# Mutating an antibody Fv against a DUF4288 domain

The target is a DUF4288 domain-containing protein from Micromonospora: MARKTYQVIVRGRFAPLDDEQRAALLAKADDHDVFRAKFTEEGTVTYERSLLAFTFRCLVPATDEDGEAVVIGKAEALAAAAVSGIGADYRDLRSVSTDLDNIKIRRREHRYS

The starting Fv, numbered sequentially along each chain, is: VH: QVQLLESGAELARPGASVKLSCKASGYTSIFSITQWVRQRPGQGLEWIGAIVDDEGIIRYSQKFKGKATLTADTSSSTASMQLSSLASEDSAVYYCAREYLNKEYWGQGTSVTVSS VL: DIQMTQSPSSLSASLGGKVTITCKANQDIKKYIAWYQHKPGKGPRLLIYYDFTLQSGISSRFSGSGSGRDYSFSISNLEPEDAATYYCLQDGPSSSTFGGGTKLEIK

Folding the sequences together gives this model.
């Protein structure tokens, strides 16, 4: 049974934040710095001190039968949970993914069109 | 396996600029953080800066602001560092590092020699 | 930038022994510290990162501890391959800073 792993980036904008939410996010901003981001199955959320947008990064295990839409759906569910866990909400999500098992070999890199 | 292919050794005159490159191969990724570090002869490691490829976020050590300029090209998986206004104190071995699947990969180092 | 004072600058130890290296920051770094091994002719190698987490594939003979401004790194049951220079790195949100390094010789 083949097993794939997808690397997924979910980007979103914070829904409007009240003063208490802004203060809480700013107090923890060092823990959510982009240079500390990790791709894990649990995922990590990062944001800048402007508090306009966030990025969620995760790994999604999948089977050969799972389509990209399923993978993105799982990642966006995790992102929504993570944003809720830091005391915020979102108003949109936009995702990109890549199949980590789709390794390009060197002979394909030498192809000339 | 994952490899970092570094540009070759540089010999430069004082006041010149050089551009070092660090290309990753052996994996596919939509995100990378590339760090740059140097070691001058007889000295310890100095952290220069880091760049997030896909977001273009860059951080520099205060010492290297204006000295180093980091760029990245995600389509070629290549990160670059330009060193400007070279002086003898910039003669060093320069390393790049890249994270993939929570592992940190380092190049073997690129020598830069600034001769008067 | 944060300043990191690493000590000692060098030390010698016997096979099978234990060594401890320290780093002191000039402000609270909230356990955002990493430890690196560097051997001549090779790139540095990450051993331990944030919250004293061993990097995948690194022996549990390496460990870290500390809080606030004061941090320690230890190698137990020393092996010949442990001869290297070791560095702490403060992994900060705006920039990072290496300690001065500790050269370890194995007798």
């Amino acid at each position: 049974m083949a097993r794939k792993t997808y690397q997924v980036i979910v980007r979103g904008r914070f829904a409007p934040l009240d003063d208490e939410q802004r203060a809480a996010l700013l107090a923890k901003a060092d823990d959510h710095d982009v240079f500390r981001a990790k791709f894990t199955e649990e995922g990590t959320v990062t944001y800048e001190r402007s508090l306009l947008a966030f990025t969620f990064r995760c790994l999604v295990p999948a089977t050969d039968e799972d389509g990209e839409a399923v993978v993105i759906g799982k990642a966006e569910a995790l992102a929504a949970a993570a944003v809720s866990g830091i005391g915020a909400d979102y108003r949109d999500l936009r995702s990109v993914s890549t199949d980590l098992d789709n390794i390009k070999i060197r002979r394909r890199e030498h192809r000339y069109s | 396996q994952v490899q970092l292919l570094e540009s070759g050794a540089e010999l430069a005159r004082p006041g010149a600029s050089v551009k070092l490159s660090c290309k990753a191969s052996g994996y596919t990724s939509i995100f990378s953080i590339t760090q740059w570090v140097r070691q001058r002869p007889g000295q310890g490691l100095e952290w220069i800066g880091a760049i997030v490829d896909d977001e273009g976020i860059i951080r520099y050590s205060q010492k290297f602001k204006g000295k180093a300029t980091l760029t990245a090209d995600t389509s070629s998986s290549t990160a670059s560092m330009q060193l400007s206004s070279l002086a003898s104190e910039d003669s060093a071995v320069y390393y790049c590092a890249r994270e993939y699947l929570n592992k940190e990969y380092w190049g073997q180092g690129t020598s830069v020699t600034v001769s008067s | 930038d944060i300043q990191m004072t690493q000590s000692p600058s060098s030390l010698s130890a016997s096979l099978g022994g234990k060594v401890t290296i320290t780093c002191k920051a000039n402000q609270d770094i909230k356990k955002y510290i990493a430890w690196y091994q560097h051997k001549p002719g090779k790139g540095p190698r990450l051993l331990i990162y944030y919250d004293f987490t061993l990097q995948s594939g690194i022996s549990s003979r390496f460990s870290g501890s500390g809080s606030g401004r004061d941090y320690s790194f230890s190698i137990s049951n020393l092996e010949p391959e442990d001869a290297a220079t070791y560095y702490c790195l403060q992994d900060g949100p705006s920039s990072s800073t290496f300690g001065g390094g500790t050269k370890l010789e194995i007798k």

All structures and binding changes here are a computational model's predictions, not observations.

## Step 1: Heavy 30, 52 and 57

Asparagine goes in place of heavy Ile30, proline in place of heavy Val52, and valine in place of heavy Ile57. Ile30 lies against the target's strand residues Gln7, Ile9 and Val96 to Thr98, while the other two contact its Val34 and Phe35.

The variant ranks worse than the starting design, which remains the baseline. The pose shifts, Asn30 reaches only Gln7 and Ile9, and Val57 just grazes the target. Reduced hydrophobic coverage is a plausible cause.

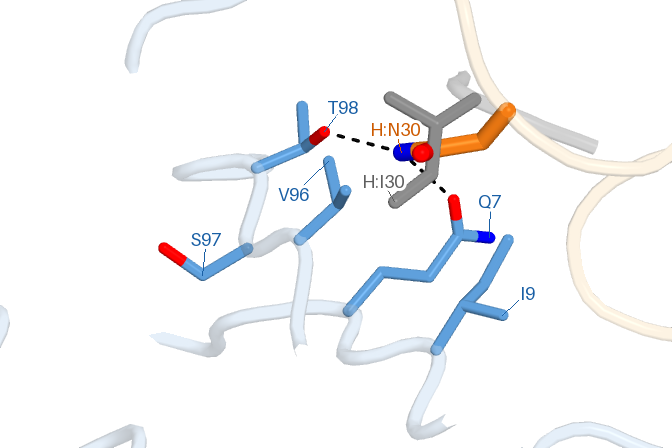
Asparagine (orange) in place of heavy Ile30 (gray), with target Gln7, Ile9 and Val96 to Thr98 (blue). In every panel, a dashed line is a polar contact in that particular model; the text follows the consensus of the predictions, so the two can differ.

## Step 2: Heavy 28 and 59, light 30

We put asparagine in place of heavy Thr28, lysine in place of heavy Arg59, and arginine in place of light Lys30. Thr28 and Lys30 only brush the target; Arg59 forms a salt bridge with its Asp33 and rests on Phe35.

This combination is predicted to strengthen binding and becomes the baseline. Asn28, whose amide can both donate and accept hydrogen bonds, engages target Thr98 and the backbone of target Asp99 and Asn102. Light Arg30 pairs with Asp31, despite the target's positive Arg36 nearby. These gains may outweigh the salt bridges lost at heavy 59 and heavy Asp54.

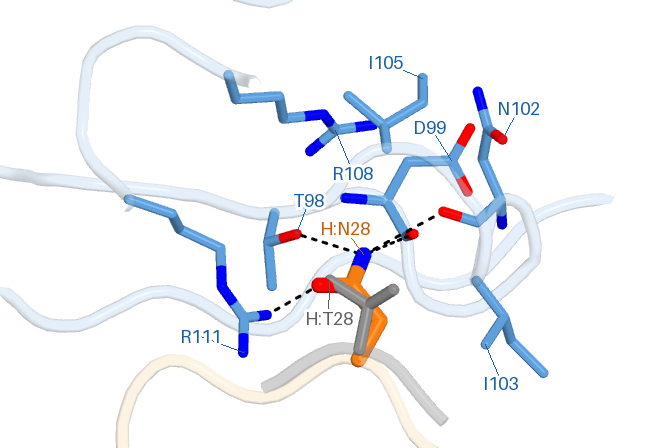
Asparagine in place of heavy Thr28, with target Thr98, Asp99, Asn102 and Ile103.

## Step 3: Heavy 30 and 100, light 32

Phenylalanine comes in place of heavy Ile30, alanine in place of heavy Tyr100, and glycine in place of light Tyr32. Ile30 covers the target's strands, Tyr100 skims its Leu100, and Tyr32 hydrogen-bonds to its Asp31 while lying against Arg36.

By the model, this design is far less likely to bind. Phe30 retains only a backbone hydrogen bond to Gln7, suggesting that a rigid ring fits here poorly. Ala100 has no lasting contact, and Gly32 lacks a side chain to hold Asp31 or Arg36.

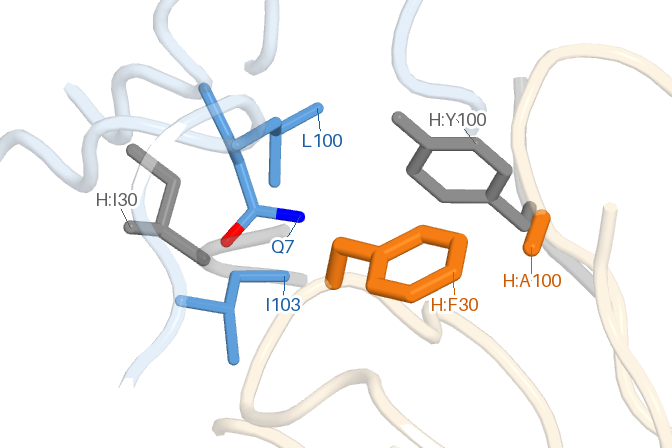
Phenylalanine in place of heavy Ile30 and alanine in place of heavy Tyr100, overlaid on the new pose near target Gln7, Leu100 and Ile103.

## Step 4: Heavy 59 and 102

Here valine stands in place of heavy Lys59, which rests on target Phe35, and phenylalanine in place of heavy Asn102, which contacts target Lys38 and hydrogen-bonds to the Phe39 backbone.

The pair ranks far worse. The model cannot place the antibody reliably, so the new contacts are unknown. Phenylalanine's side chain cannot make that hydrogen bond, which may contribute.

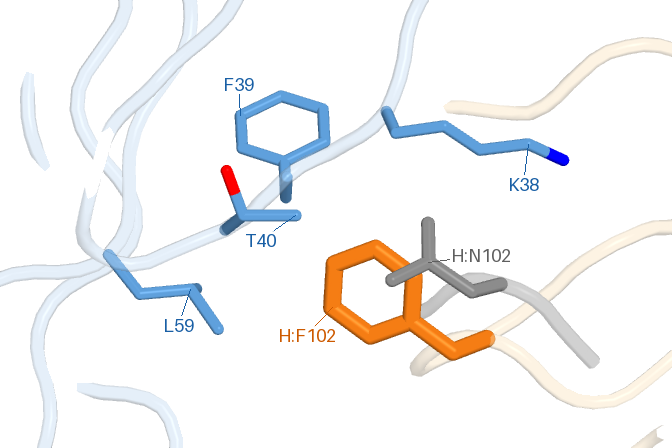
Phenylalanine in place of heavy Asn102, superposed on the earlier pose beside target Lys38 and Phe39.

## Step 5: Heavy 34, 54 and 58

The mutations are serine in place of heavy Thr34, asparagine in place of heavy Asp54, and threonine in place of heavy Ile58. Only Ile58 meets the target in the baseline, lightly, at Phe35.

The result ranks better and is carried forward. The new residues add no contacts, and heavy Asn28 even loses its hydrogen bond to target Thr98, so the contacts do not explain the gain.

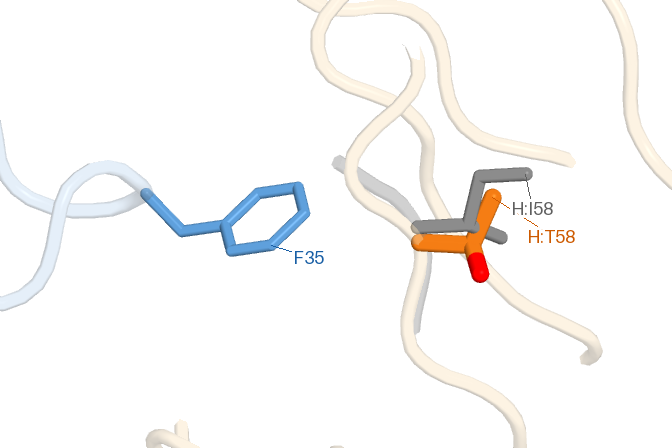
Threonine in place of heavy Ile58, beside target Phe35.

## Step 6: Heavy 101, light 96

We try asparagine in place of heavy Leu101, a CDR-H3 residue lying against target Leu100, and aspartate in place of light Ser96, which has no stable target contact.

The model finds this variant more likely to bind, making it the baseline. Asn101 keeps the Leu100 contact and adds a hydrogen bond to target Gln7, while heavy Asn28 regains its bond to Thr98. Pairing amide with amide probably helps, though light Asp96, still out of contact, could act indirectly.

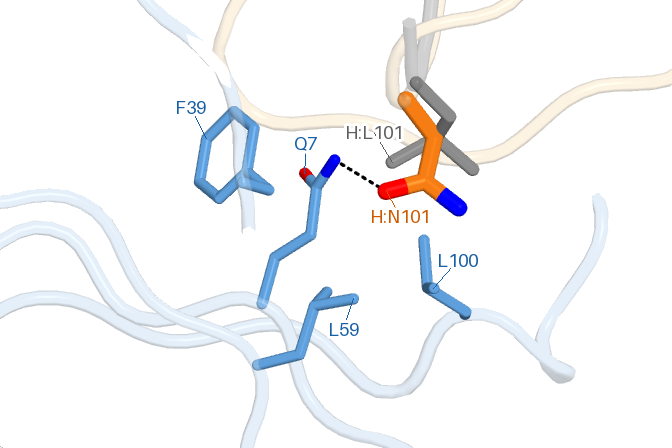
Asparagine in place of heavy Leu101, with target Gln7, Phe39 and Leu100.

## Step 7: Heavy 29, 31 and 52

Leucine goes in place of heavy Ser29, alanine in place of heavy Phe31, and isoleucine in place of heavy Val52. On the target, Ser29 hydrogen-bonds to Gln7, Phe31 nestles among Val34, Ala37, Phe39 and Arg57, and Val52 touches Val34 and Phe35.

Binding is predicted to weaken greatly. In a shifted pose, Leu29 trades Gln7 for Ile103, Ala31 loses contact, and Ile52 keeps only Phe35. Removing the ring from a largely hydrophobic patch is a likely contributor.

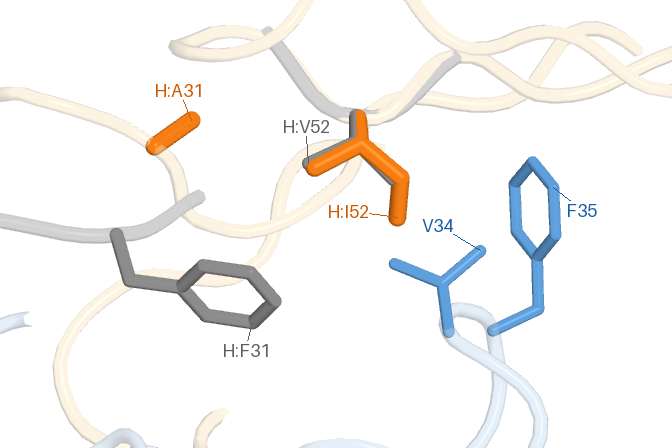
Alanine in place of heavy Phe31 and isoleucine in place of heavy Val52, overlaid on the new pose with target Val34 and Phe35.

## Step 8: Heavy 59 and 101

Two original residues return: arginine in place of heavy Lys59, which lies on target Phe35, and leucine in place of heavy Asn101, the partner of target Gln7 and Leu100.

The design ranks worse. Arg59 recovers its salt bridge to Asp33, and Leu101 contacts Gln7, Phe39 and Leu100 without a hydrogen bond. Heavy Asn28 also releases target Thr98 and Asp99. The lost hydrogen bonds seem to matter more than the added contacts.

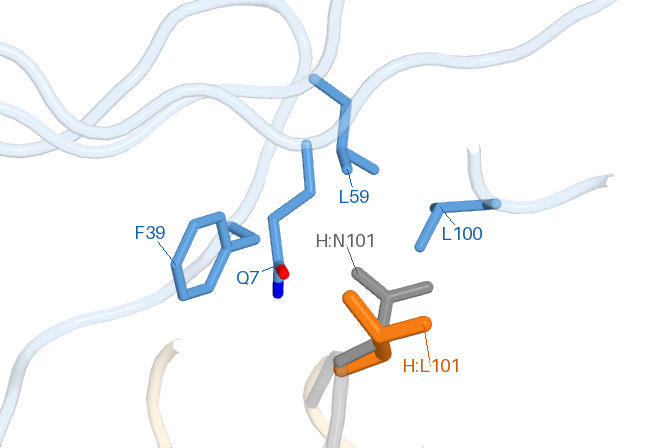
Leucine in place of heavy Asn101, with target Gln7, Phe39 and Leu100.

## Step 9: Heavy 30, 33 and 57

We introduce threonine in place of heavy Ile30, methionine in place of heavy Ile33, and phenylalanine in place of heavy Ile57. Ile30 spans target Gln7 to Ile9 and Val96 to Thr98; the other two lean on Phe35.

Together they are predicted to weaken binding sharply. Met33 and Phe57 both keep Phe35, but Thr30 hardly reaches the strands, and heavy Asn28 loses hydrogen bonds. Threonine branches like isoleucine, yet is probably too small and polar here.

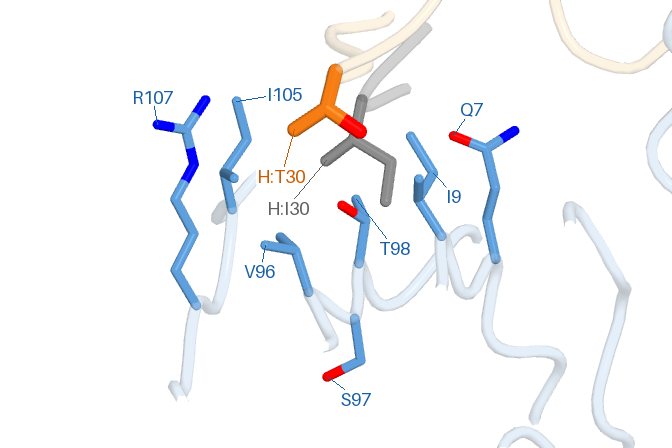
Threonine in place of heavy Ile30, with target Gln7, Ile9 and Val96 to Thr98.

## Step 10: Heavy 51 and 58, light 30

This step has phenylalanine in place of heavy Ile51, valine in place of heavy Thr58, and valine in place of light Arg30. The heavy residues graze target Phe35, and Arg30 pairs with target Asp31.

The variant is much less likely to bind, by the model, which finds no dependable arrangement. Valine cannot form the salt bridge, and a ring at heavy 51 might distort CDR-H2, but both explanations are conjecture.

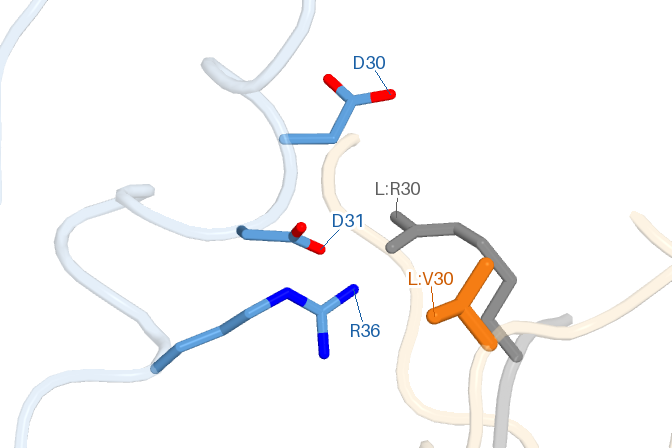
Valine in place of light Arg30, with target Asp30, Asp31 and Arg36.

## Step 11: Heavy 28 and 59

Threonine returns in place of heavy Asn28, and arginine in place of heavy Lys59. Asn28 hydrogen-bonds to target Thr98, Asp99 and Asn102, while Lys59 contacts Phe35.

These mutations are predicted to weaken binding. Thr28 merely brushes Ile103, and its neighbors Ser29 and Ile30 lose their hydrogen bonds to target Gln7. Arg59 again bridges to Asp33 without rescuing the design, which suggests that anchoring CDR-H1 is worth more.

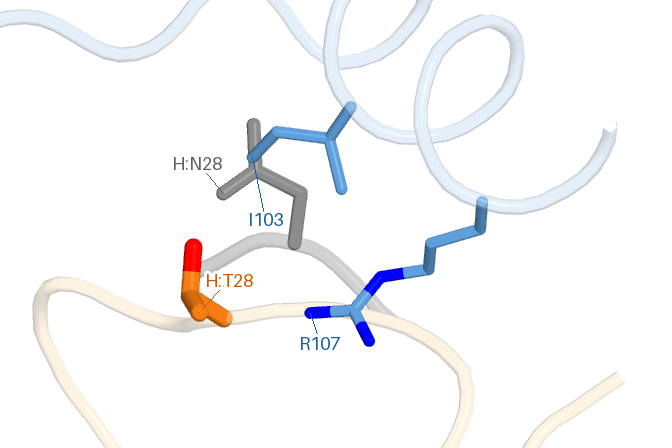
Threonine in place of heavy Asn28, overlaid on the new pose near target Ile103 and Arg107.

## Step 12: Heavy 26, light 32

We set leucine in place of heavy Gly26, which skims target Ile103, and glutamine in place of light Tyr32, which holds target Asp31 and Arg36.

The variant ranks far worse. The pose moves, Leu26 finds no partner, Gln32 makes only glancing contacts, and heavy Asn28 loses hydrogen bonds. Glutamine lacks tyrosine's flat face for Arg36, and CDR-H1 may need glycine's backbone freedom.

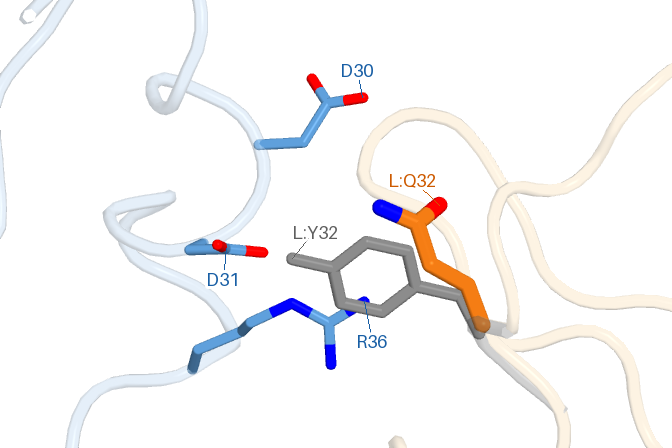
Glutamine in place of light Tyr32, overlaid on the new pose with target Asp30, Asp31 and Arg36.

## Step 13: Heavy 53 and 101, light 93

Proline goes in place of heavy Asp53, leucine in place of heavy Asn101, and serine in place of light Pro93. Asp53 has no regular target partner, Asn101 hydrogen-bonds to target Gln7, and Pro93 sits against target Asp30 and Asp33.

The model predicts much weaker binding. Leu101 touches only Leu100, Ser93 grazes Arg36, and heavy Asn28 loses its hydrogen bonds to the target. Pro53 stays out of contact but may strain CDR-H2.

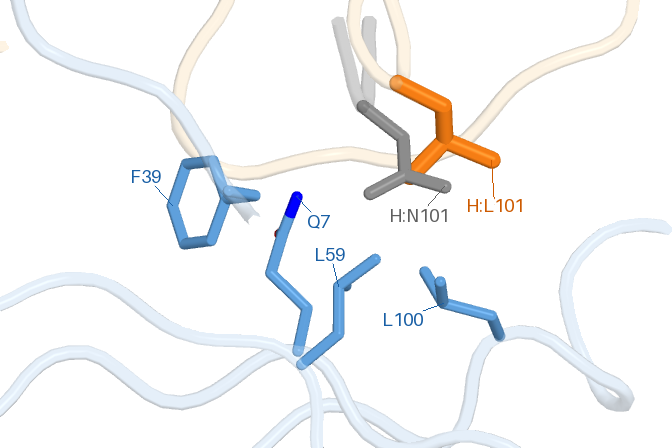
Leucine in place of heavy Asn101, near target Gln7, Leu59 and Leu100.

## Step 14: Heavy 26 and 31

Leucine again stands in place of heavy Gly26, near target Ile103, now with lysine in place of heavy Phe31, whose ring contacts target Val34, Ala37, Phe39 and Arg57.

This design is far less likely to bind, by the model. Lys31 reaches Gln7, Ile9 and Phe39, but brings a positive charge close to Arg57. Repulsion is plausible, although Leu26, again without a partner, could also be responsible.

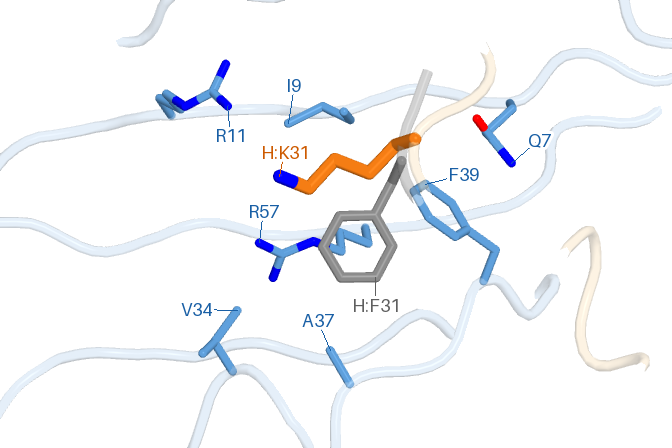
Lysine in place of heavy Phe31, with target Ile9, Val34, Phe39 and Arg57.

## Step 15: Heavy 99 and 103, light 93

We put threonine in place of heavy Glu99, isoleucine in place of heavy Lys103, and serine in place of light Pro93. Glu99 forms a salt bridge with target Lys38, Lys103 has no lasting contact, and Pro93 meets target Asp30 and Asp33.

The variant ranks about the same, and the baseline stays. Neither new heavy residue holds the target, and Ser93 only skims Arg36. The lost salt bridge and proline contacts appear dispensable, unless the mutations offset one another.

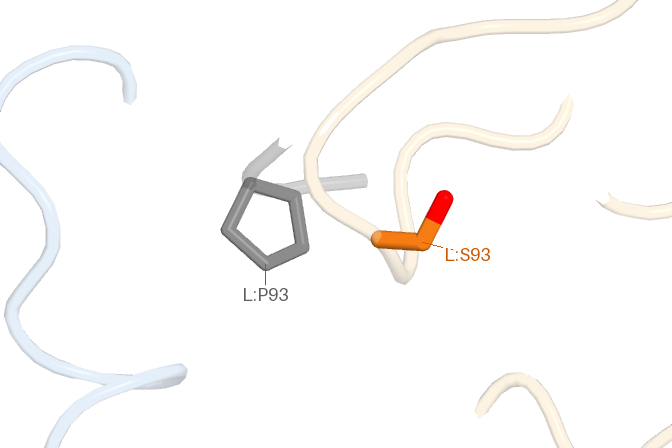
Serine in place of light Pro93, overlaid on the new pose, with no target residue near enough to draw.

## Step 16: Heavy 29 and 52, light 93

Threonine comes in place of heavy Ser29, leucine in place of heavy Val52, and glutamate in place of light Pro93. Their target partners are, respectively, Gln7, the Val34 and Phe35 pair, and Asp30 with Asp33.

A large loss of binding is predicted. The pose shifts, and although Leu52 keeps its partners, Thr29 loses Gln7. Glu93 gains a salt bridge to target Arg49 but sits beside both aspartates, where repulsion probably costs it.

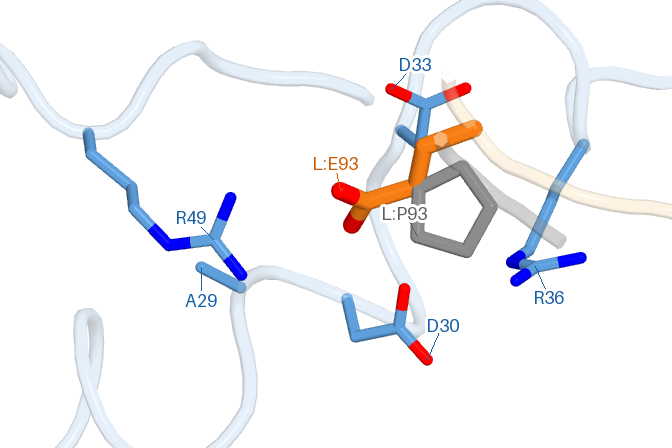
Glutamate in place of light Pro93, with target Asp30, Asp33 and Arg49.

## Step 17: Heavy 29, 59 and 102

We try lysine in place of heavy Ser29, glutamine in place of heavy Lys59, and lysine in place of heavy Asn102. These residues engage the target's Gln7, Phe35, and Lys38 with Phe39, respectively.

The combination ranks far worse, with no trustworthy structure to inspect. Long cations replace small hydrogen-bonding residues, and Lys102 might be repelled by target Lys38.

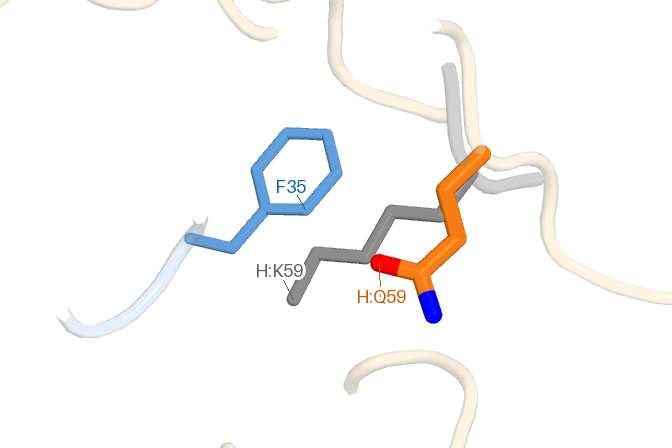
Glutamine in place of heavy Lys59, superposed on the earlier pose beside target Phe35.

## Step 18: Heavy 102, light 32

Threonine goes in place of heavy Asn102, which lies against target Lys38 and Phe39, and tryptophan in place of light Tyr32, the partner of target Asp31 and Arg36.

By the model, the pair is less likely to bind. Thr102 preserves the hydrogen bond to the Phe39 backbone but loses the packing, while Trp32 keeps Arg36 but loses the Asp31 hydrogen bond. Each apparently does only part of its predecessor's job.

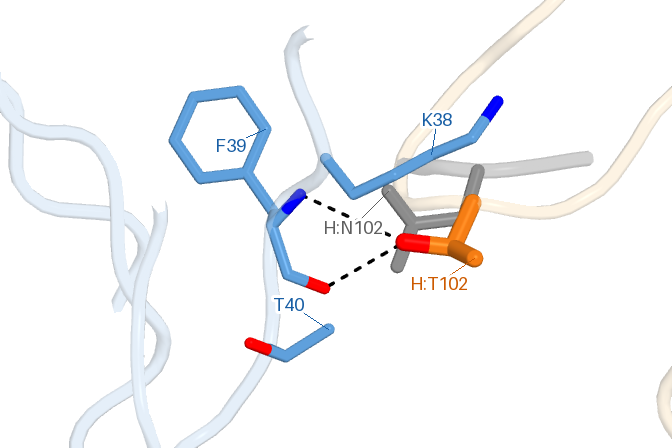
Threonine in place of heavy Asn102, with target Lys38, Phe39 and Thr40.

## The final design and what the predictions favor

The best design is the baseline from step 6, which ranks far better than the start and has a confidently predicted interface. It carries heavy Asn28, Ser34, Asn54, Thr58, Lys59 and Asn101, with light Arg30 and Asp96.

Its sequence is: VH: QVQLLESGAELARPGASVKLSCKASGYNSIFSISQWVRQRPGQGLEWIGAIVDNEGITKYSQKFKGKATLTADTSSSTASMQLSSLASEDSAVYYCAREYNNKEYWGQGTSVTVSS VL: DIQMTQSPSSLSASLGGKVTITCKANQDIRKYIAWYQHKPGKGPRLLIYYDFTLQSGISSRFSGSGSGRDYSFSISNLEPEDAATYYCLQDGPSSDTFGGGTKLEIK

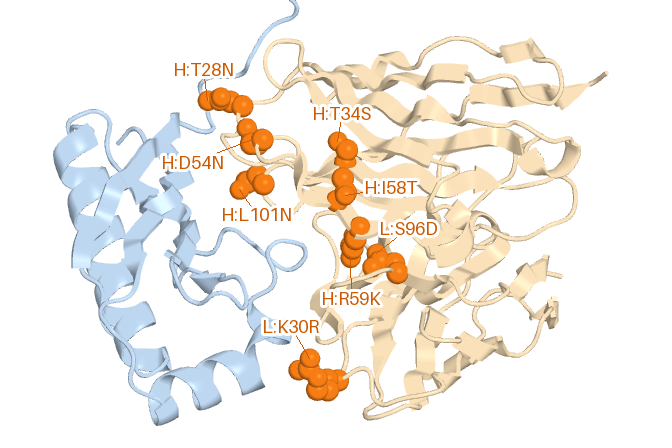
The final complex, with the target pale blue, the binder pale orange and mutated side chains as orange spheres.

Because mutations always came in groups, preferences at single positions are inferences. The predictions favor a well-anchored CDR-H1: asparagine at heavy 28 for the target's Thr98 to Asn102 stretch, serine at 29 for Gln7, isoleucine at 30 across the strands, and phenylalanine at 31 against Val34 and Phe39.

Around target Phe35, the favored design keeps aliphatic side chains at heavy 33, 52 and 57. Asparagines at heavy 101 and 102 supply hydrogen bonds to target Gln7 and the Phe39 backbone. Light Arg30 and Tyr32 provide a cation and a hydroxyl for target Asp31, plus a ring for Arg36.

The predictions argue against polar or aromatic residues at heavy 30, larger side chains at heavy 26 or 29, and like charges beside target Arg57 or Asp30 and Asp33. Salt bridges from heavy 59 and 99 appear optional, and not worth gaining at the expense of the CDR-H1 hydrogen bonds.